# Minibinder variants against a Bacteroidota acyl carrier protein

The target is acyl carrier protein from Bacteroidota: MYINDVKMNWEEVIEETRDFLSEEFEIDRNLILPENNLKDTLDLDSLDYVDLVVLIEENLNIKITGEDFKEIVTFGDFFKLVRKKLAL

The starting design is a 94-residue minibinder: SRERYEKIKRLLFRIHRLVNNASTIDEARSAANYLRMLFPHLAENKEAVKVMNVYFAKIDEVIKDPNKLEEAKDILYEMIDIMYSATEEMIANL

All structures and binding effects described here are computed predictions, not laboratory measurements.

## 1. L18I + E27Q

With L18I + E27Q, the modelled complex seems about as tightly bound as with the starting design. On binder helix 1, Leu18 grazes target Val54, Glu57 and Glu58, whereas Ile18 settles against Glu57. On helix 2, Gln27 turns a faint contact with target Asn61 into a hydrogen bond. Binder Ile15 also meets target Val54, while binder Ser30 leaves target Lys63. Gains and losses may cancel, and the starting design stays.

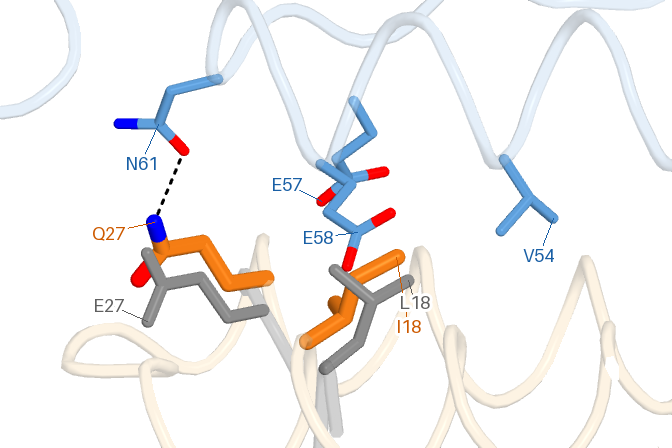
L18I + E27Q, with old side chains in gray, new ones in orange, and target Val54, Glu57, Glu58 and Asn61 in blue. Each close-up shows one of several predicted models, with close polar atoms joined by dashes; only those that persist from model to model count as bonds in the text.

## 2. I8M + E27A

The complex with the binder bearing I8M + E27A is predicted to be about as tight as the starting one. Binder Ile8, on helix 1, rests against target Leu47, and binder Glu27 only brushes target Asn61. Neither replacement keeps a steady contact, which suggests that these two contacts contribute little. Neither mutation is kept.

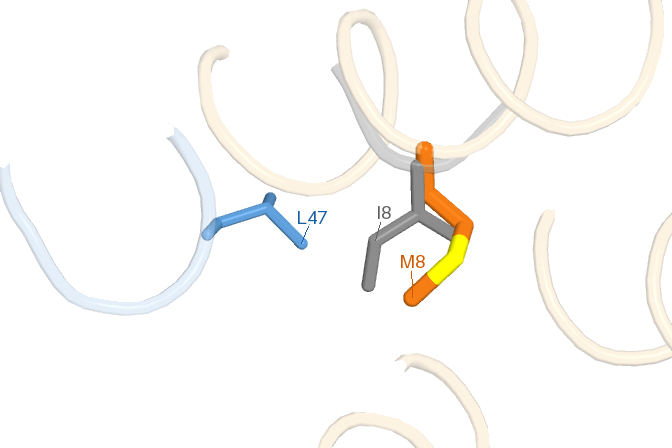
I8M beside target Leu47.

## 3. E27Q + H41Y

Consider E27Q + H41Y, which leaves predicted binding about level with the start. Binder residue 27 remains at the edge of target Asn61. On helix 2, Tyr41 preserves the histidine's packing against target Leu47 and adds a hydrogen bond to target Ser46, while binder Ile15 reaches target Val54. Possibly offsetting this, binder Arg4 loses its salt bridge to target Asp45, and binder Leu11 leaves Leu47. The starting design stays.

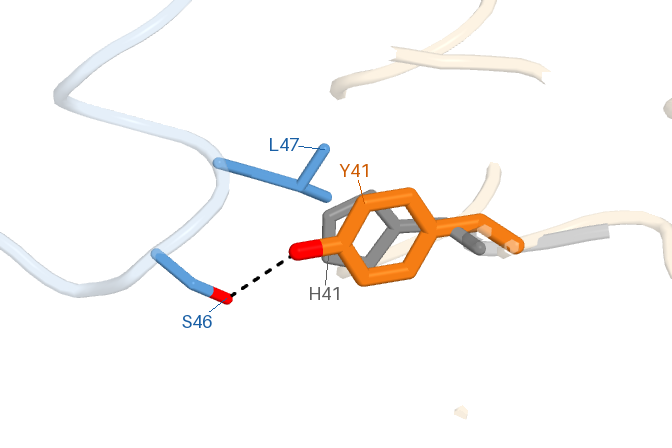
H41Y with target Ser46 and Leu47.

## 4. R14K + S30N

With R14K + S30N, the modelled complex seems more tightly bound than with the starting design. Binder Arg14, on helix 1, forms salt bridges with target Glu24 and Glu58 and lies against Val54. The shorter Lys14 pairs with target Glu24 and Asp51 and packs against Val54 and Glu58. On helix 2, Asn30 keeps the serine's contact with target Lys63 but lacks its hydrogen bond to Glu57.

Lysine may fit better among these acids, though either mutation could be responsible. This variant becomes the best design so far.

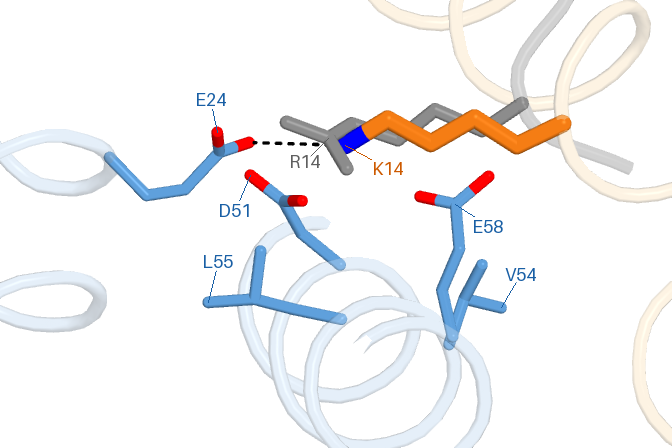
R14K among target Glu24, Asp51, Val54, Leu55 and Glu58.

## 5. L11I + K14M

The complex with the binder bearing L11I + K14M is predicted to be far tighter than with the best design so far. On helix 1, Ile11 touches target Leu47 and Asp51, as leucine does. Met14 gives up the lysine's salt bridges to target Glu24 and Asp51, keeps Val54 and Glu58, and reaches Leu55. Binder Leu18 also gains contact with target Glu58.

A flexible nonpolar side chain plausibly suits the Val54 and Leu55 patch and avoids the cost of partly burying a charge, although the share due to Ile11 is unknown. Both mutations are carried forward.

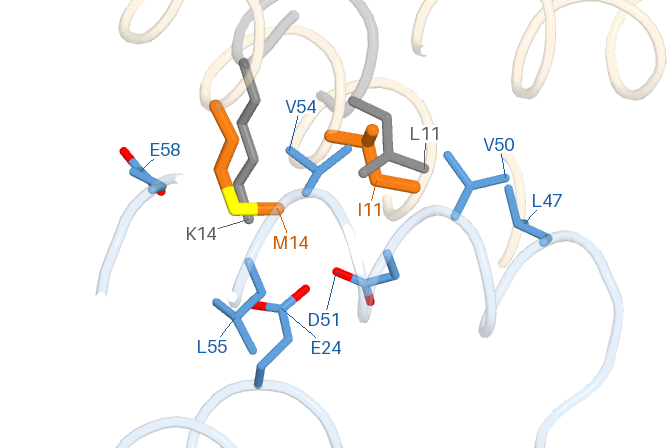
L11I + K14M facing target Glu24, Leu47, Asp51, Val54, Leu55 and Glu58.

## 6. M14V + Y34M

Consider M14V + Y34M, which sharply worsens predicted binding relative to the best design so far, variant 5. Binder Val14 retains target Val54 and Glu58 but falls short of Leu55. On helix 2, Tyr34 covers target Val53, Val54 and Glu57 and hydrogen-bonds to Glu57, whereas Met34 loses both that bond and Val53.

Binder Lys7 also stops packing against target Asp51, and binder Arg10 loses its salt bridge to target Glu24. Poorer coverage of the nonpolar patch is a likely cause, and the pair is dropped.

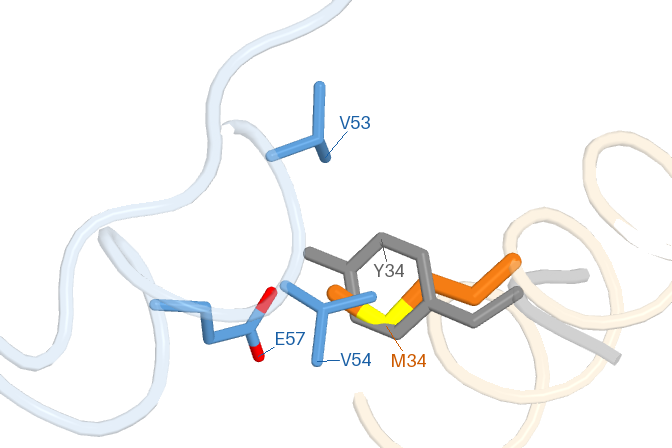
Y34M beside target Val53, Val54 and Glu57.

## 7. R17W + Y34Q

With R17W + Y34Q, the modelled complex seems far more loosely bound than with variant 5. Tryptophan cannot reproduce the salt bridge from Arg17, on binder helix 1, to target Glu58. Glutamine lacks the ring that binder Tyr34 lays over target Val53 and Val54. Either loss could matter, but the variant cannot be placed reliably, so its contacts are unknown. It is set aside.

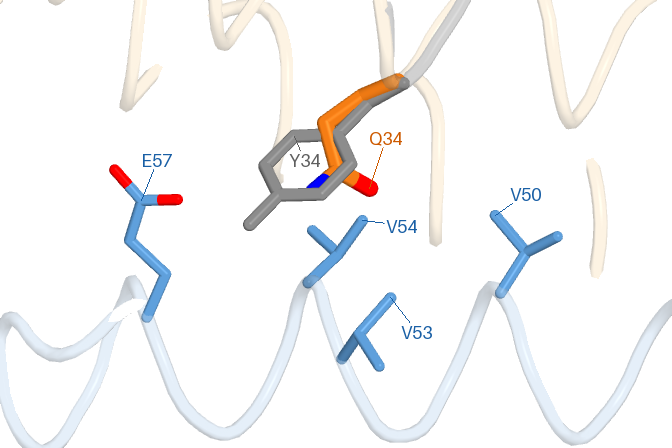
Y34Q laid onto the earlier design's pose, with target Val50, Val53, Val54 and Glu57.

## 8. M14V + M37D

The complex with the binder bearing M14V + M37D is expected to be much looser than with the best design so far. Binder Val14 again misses target Leu55, and binder Ile15 loses target Val54. On helix 2, Met37 lies against target Tyr49 and Val50, which Asp37 hardly reaches. A short, charged side chain is probably a poor partner for that nonpolar surface. Variant 5 stays.

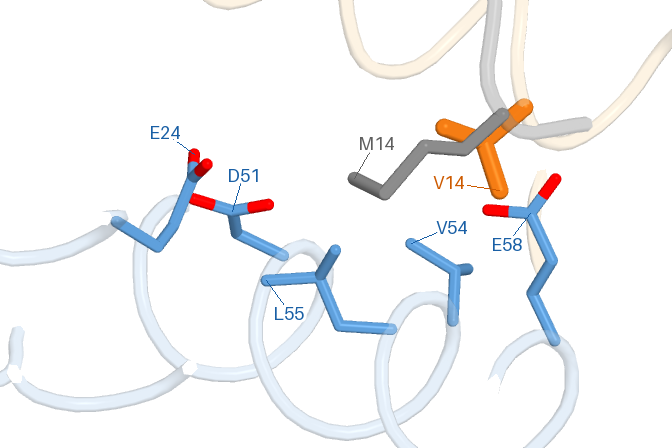
M14V among target Glu24, Asp51, Val54, Leu55 and Glu58.

## 9. R10V + L18R

Consider R10V + L18R, which greatly weakens predicted binding and is not kept. In variant 5, binder helix 1 pairs Arg10 with target Glu24 and sets Leu18 against target Glu57 and Glu58. Valine cannot form that salt bridge, and arginine may be too long for the leucine's place despite the nearby acids. No dependable arrangement emerges to check either idea.

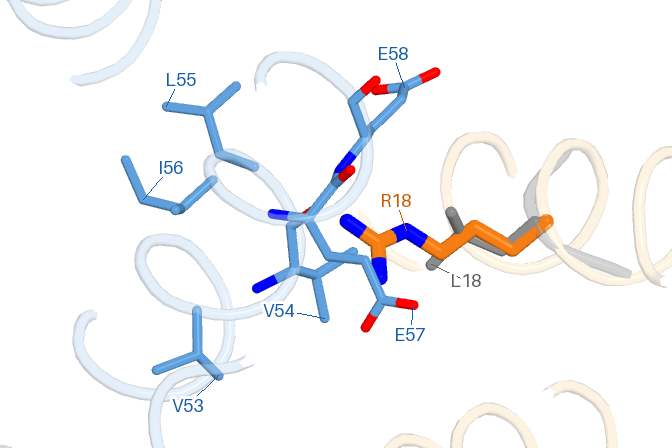
L18R overlaid on the earlier design's pose, beside target residues Val53 through Glu58.

## 10. K7R + H41S

With K7R + H41S, the computed complex seems much more loosely bound than with variant 5. On helix 1, Arg7 retains the lysine's salt bridges to target Asp48 and Asp51 and its contact with Leu47, but no longer packs against Asp51. Binder His41 hydrogen-bonds to target Ser46 and rests on Ser46 and Leu47, whereas Ser41 merely skims Leu47.

A hydrogen bond from binder Asn30 to target Glu57, present in variant 5, also disappears. Losing the ring at position 41 may be the larger cost. Neither mutation is kept.

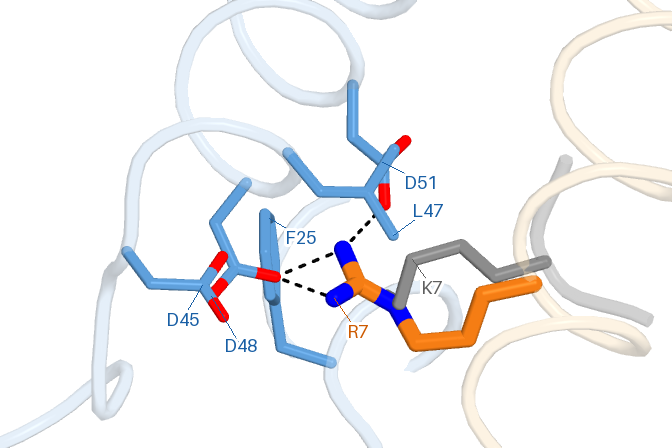
K7R with target Phe25, Asp45, Leu47, Asp48 and Asp51.

## 11. M14E + L38I

The complex with the binder bearing M14E + L38I is predicted to be far looser than with variant 5. Binder Glu14 keeps only target Val54 of the methionine's packing partners and puts a negative charge near target Glu58. Binder Lys7 loses target Asp51, and binder Ile15 loses Val54.

On helix 2, Ile38 firms up the leucine's marginal contacts with target Leu47 and Val50. Binder Leu18 gains Val54, and binder Glu27 pairs with target Lys63. Repulsion and lost packing appear to outweigh these gains, and the variant is dropped.

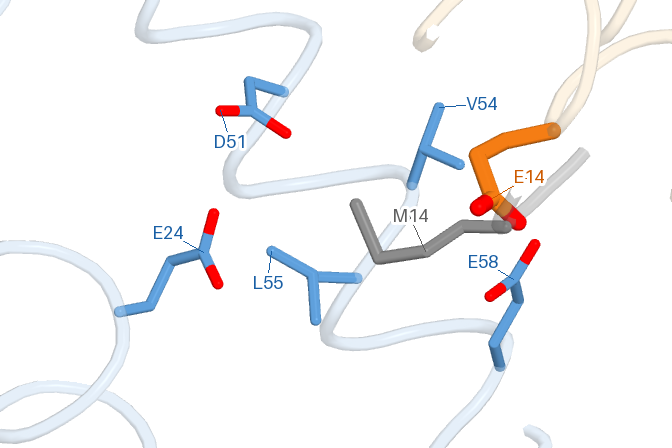
M14E among target Glu24, Asp51, Val54, Leu55 and Glu58.

## 12. K7V + L18T

Consider K7V + L18T, which is expected to bind far more weakly than the best design so far. Valine removes the charge with which binder Lys7 engages target Asp48 and Asp51. Threonine offers less reach than binder Leu18 toward target Glu57 and Glu58. Both are plausible causes, but the binder's placement is too uncertain to show new contacts. Variant 5 stays.

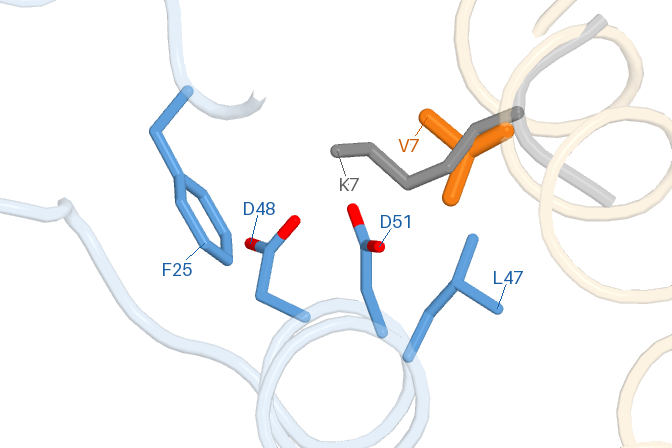
K7V laid onto the earlier design's pose, with target Phe25, Leu47, Asp48 and Asp51.

## 13. I11Y + Y34V

With I11Y + Y34V, the modelled complex seems far more loosely bound than with variant 5. Tyrosine may crowd the space where binder Ile11 meets target Leu47 and Asp51. Valine at binder position 34 has neither the ring that covers target Val53 and Val54 nor the hydroxyl for Glu57. Without a trustworthy structure, these remain inferences. The pair is dropped.

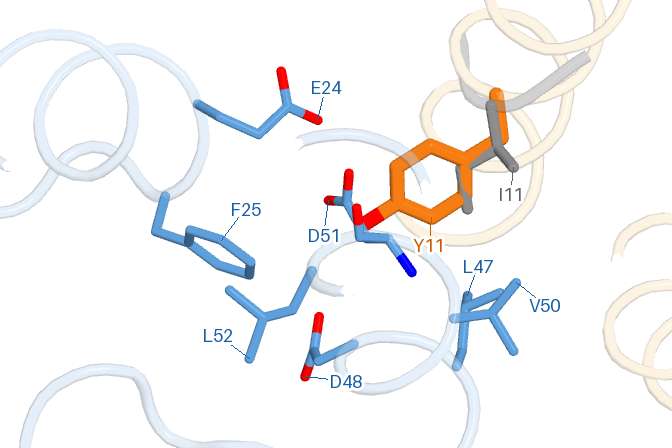
I11Y overlaid on the earlier design's pose, near target Phe25, Leu47, Val50 and Asp51.

## 14. R4M + I11V

The complex with the binder bearing R4M + I11V is predicted to be much looser than with the best design so far. Arg4, on binder helix 1, pairs with target Asp45 and touches Leu47. Methionine lacks its charge, and Val11 offers less surface than isoleucine to target Leu47 and Asp51. No reliable binding geometry emerges, so contacts cannot explain the size of the drop. Variant 5 stays.

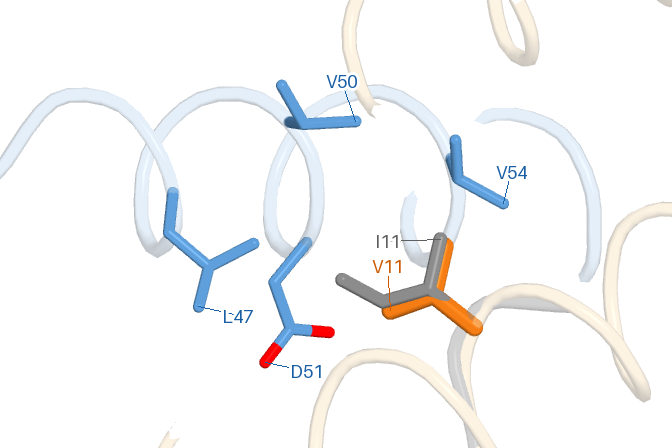
I11V laid onto the earlier design's pose, with target Leu47, Val50, Asp51 and Val54.

## 15. K7W + I15L

Consider K7W + I15L, which strongly worsens predicted binding relative to variant 5. Tryptophan puts a bulky neutral ring where binder Lys7 pairs with target Asp48 and Asp51. Further along helix 1, leucine reshapes the side chain with which Ile15 meets target Val54. Lost charge pairing is a reasonable suspect, but the new contacts are uncertain. Neither mutation is kept.

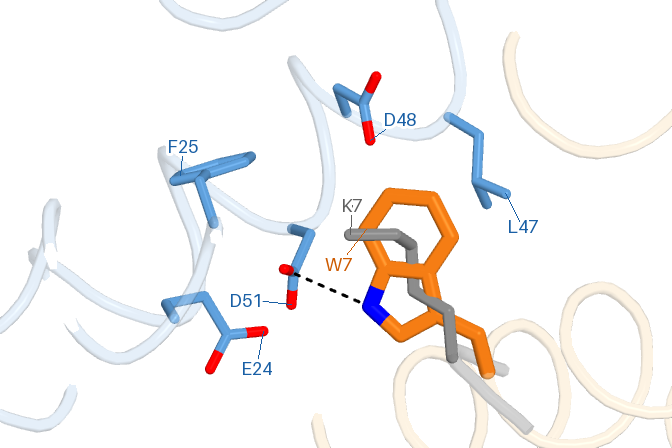
K7W near target Glu24, Phe25, Leu47, Asp48 and Asp51.

## 16. I11K + M14K

With I11K + M14K, the computed complex seems far more loosely bound than with variant 5, and has no well-defined arrangement. Binder Ile11 and Met14 together cover target Leu47, Val54 and Leu55, a surface that probably disfavors two charges despite the surrounding acids. Lys14 is accommodated in variant 4, which casts suspicion on Lys11 or the combination. The variant is set aside.

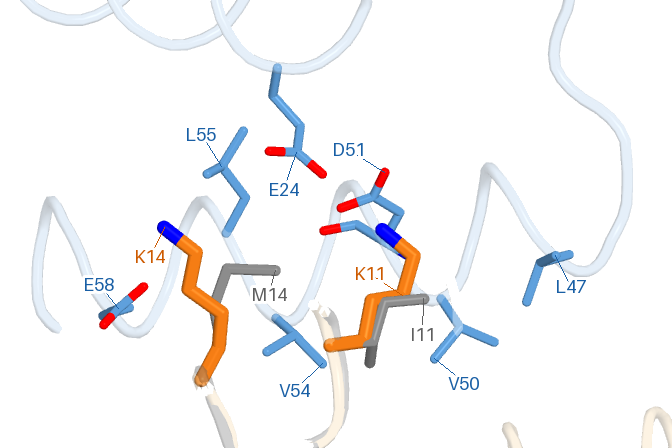
I11K + M14K overlaid on the earlier design's pose, facing target Glu24, Leu47, Asp51, Val54, Leu55 and Glu58.

## 17. N21R + E27D

The complex with the binder bearing N21R + E27D is predicted to be tighter than with variant 5, where neither Asn21 nor Glu27 steadily touches the target. From helix 1, Arg21 hydrogen-bonds to the backbone of target Glu57 and Glu58 and lies against Glu58. Arginine is well suited to the exposed carbonyls near a helix end.

Binder Asp27 forms a salt bridge with target Lys63, though it also nears the like-charged Glu57. Packing is lost between binder Lys7 and target Asp51, and between binder Tyr34 and target Glu57. The new polar contacts seem to outweigh these costs, and both mutations are carried forward.

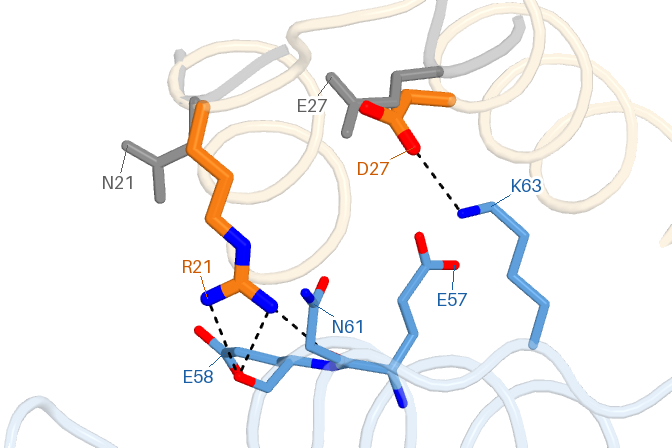
N21R + E27D with target Glu57, Glu58, Asn61 and Lys63.

## 18. L18R + H41M

Consider L18R + H41M, which greatly worsens predicted binding relative to variant 17. Arginine again replaces the binder leucine that lies against target Glu57 and Glu58. Methionine is unlikely to reproduce the hydrogen bond from binder His41 to target Ser46. The variant cannot be positioned with confidence, so the cause stays open, and it is not kept.

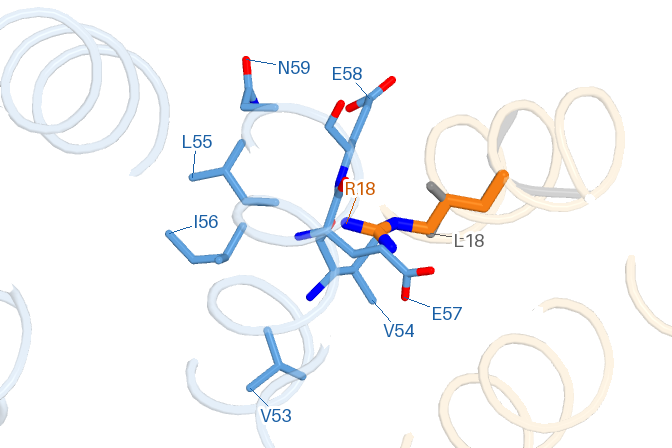
L18R laid onto the earlier design's pose, beside target residues Val53 through Asn59.

## The resulting design

The overall best is variant 17, which carries L11I + R14M + N21R + E27D + S30N relative to the start. It is predicted to bind far better than the starting design, with a confidently modelled interface.

Its sequence is: SRERYEKIKRILFMIHRLVNRASTIDDARNAANYLRMLFPHLAENKEAVKVMNVYFAKIDEVIKDPNKLEEAKDILYEMIDIMYSATEEMIANL

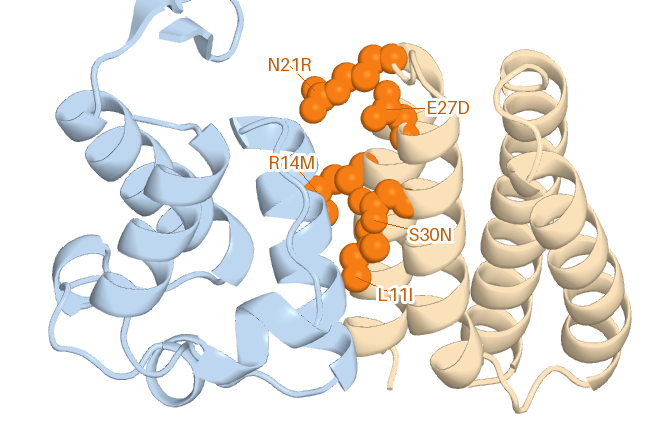
The whole final complex, with the target in pale blue, the binder in pale orange, and side chains that differ from the start as orange spheres.

## What this target wants from a binder

The predictions favor a nonpolar center. Binder Ile11 covers target Leu47, Met14 reaches target Val54 and Leu55, and Ile15 adds to the packing on Val54. From binder helix 2, Met37 covers target Tyr49 and Val50, while Tyr34 and His41 supply rings that both pack and hydrogen-bond, the bonds going to target Glu57 and Ser46 respectively. Tyrosine at 41 and isoleucine at 18 appear tolerated in the starting design.

Around that center, the predictions favor complementary charges. Binder Arg4, Lys7, Arg10 and Arg17 meet target Asp45, Asp48 and Asp51, Glu24, and Glu58 respectively. Binder Arg21 reaches the target backbone, and binder Asp27 pairs with target Lys63.

They disfavor charged or short side chains at binder position 14, aspartate at 37, arginine or threonine at 18, and a change of size or charge at 11. Losing the rings at 34 and 41 or the positive charges facing the target's acids at 4, 7, 10 and 17 also accompanies much weaker predicted binding. Because the mutations come in pairs, each single-position preference is an inference.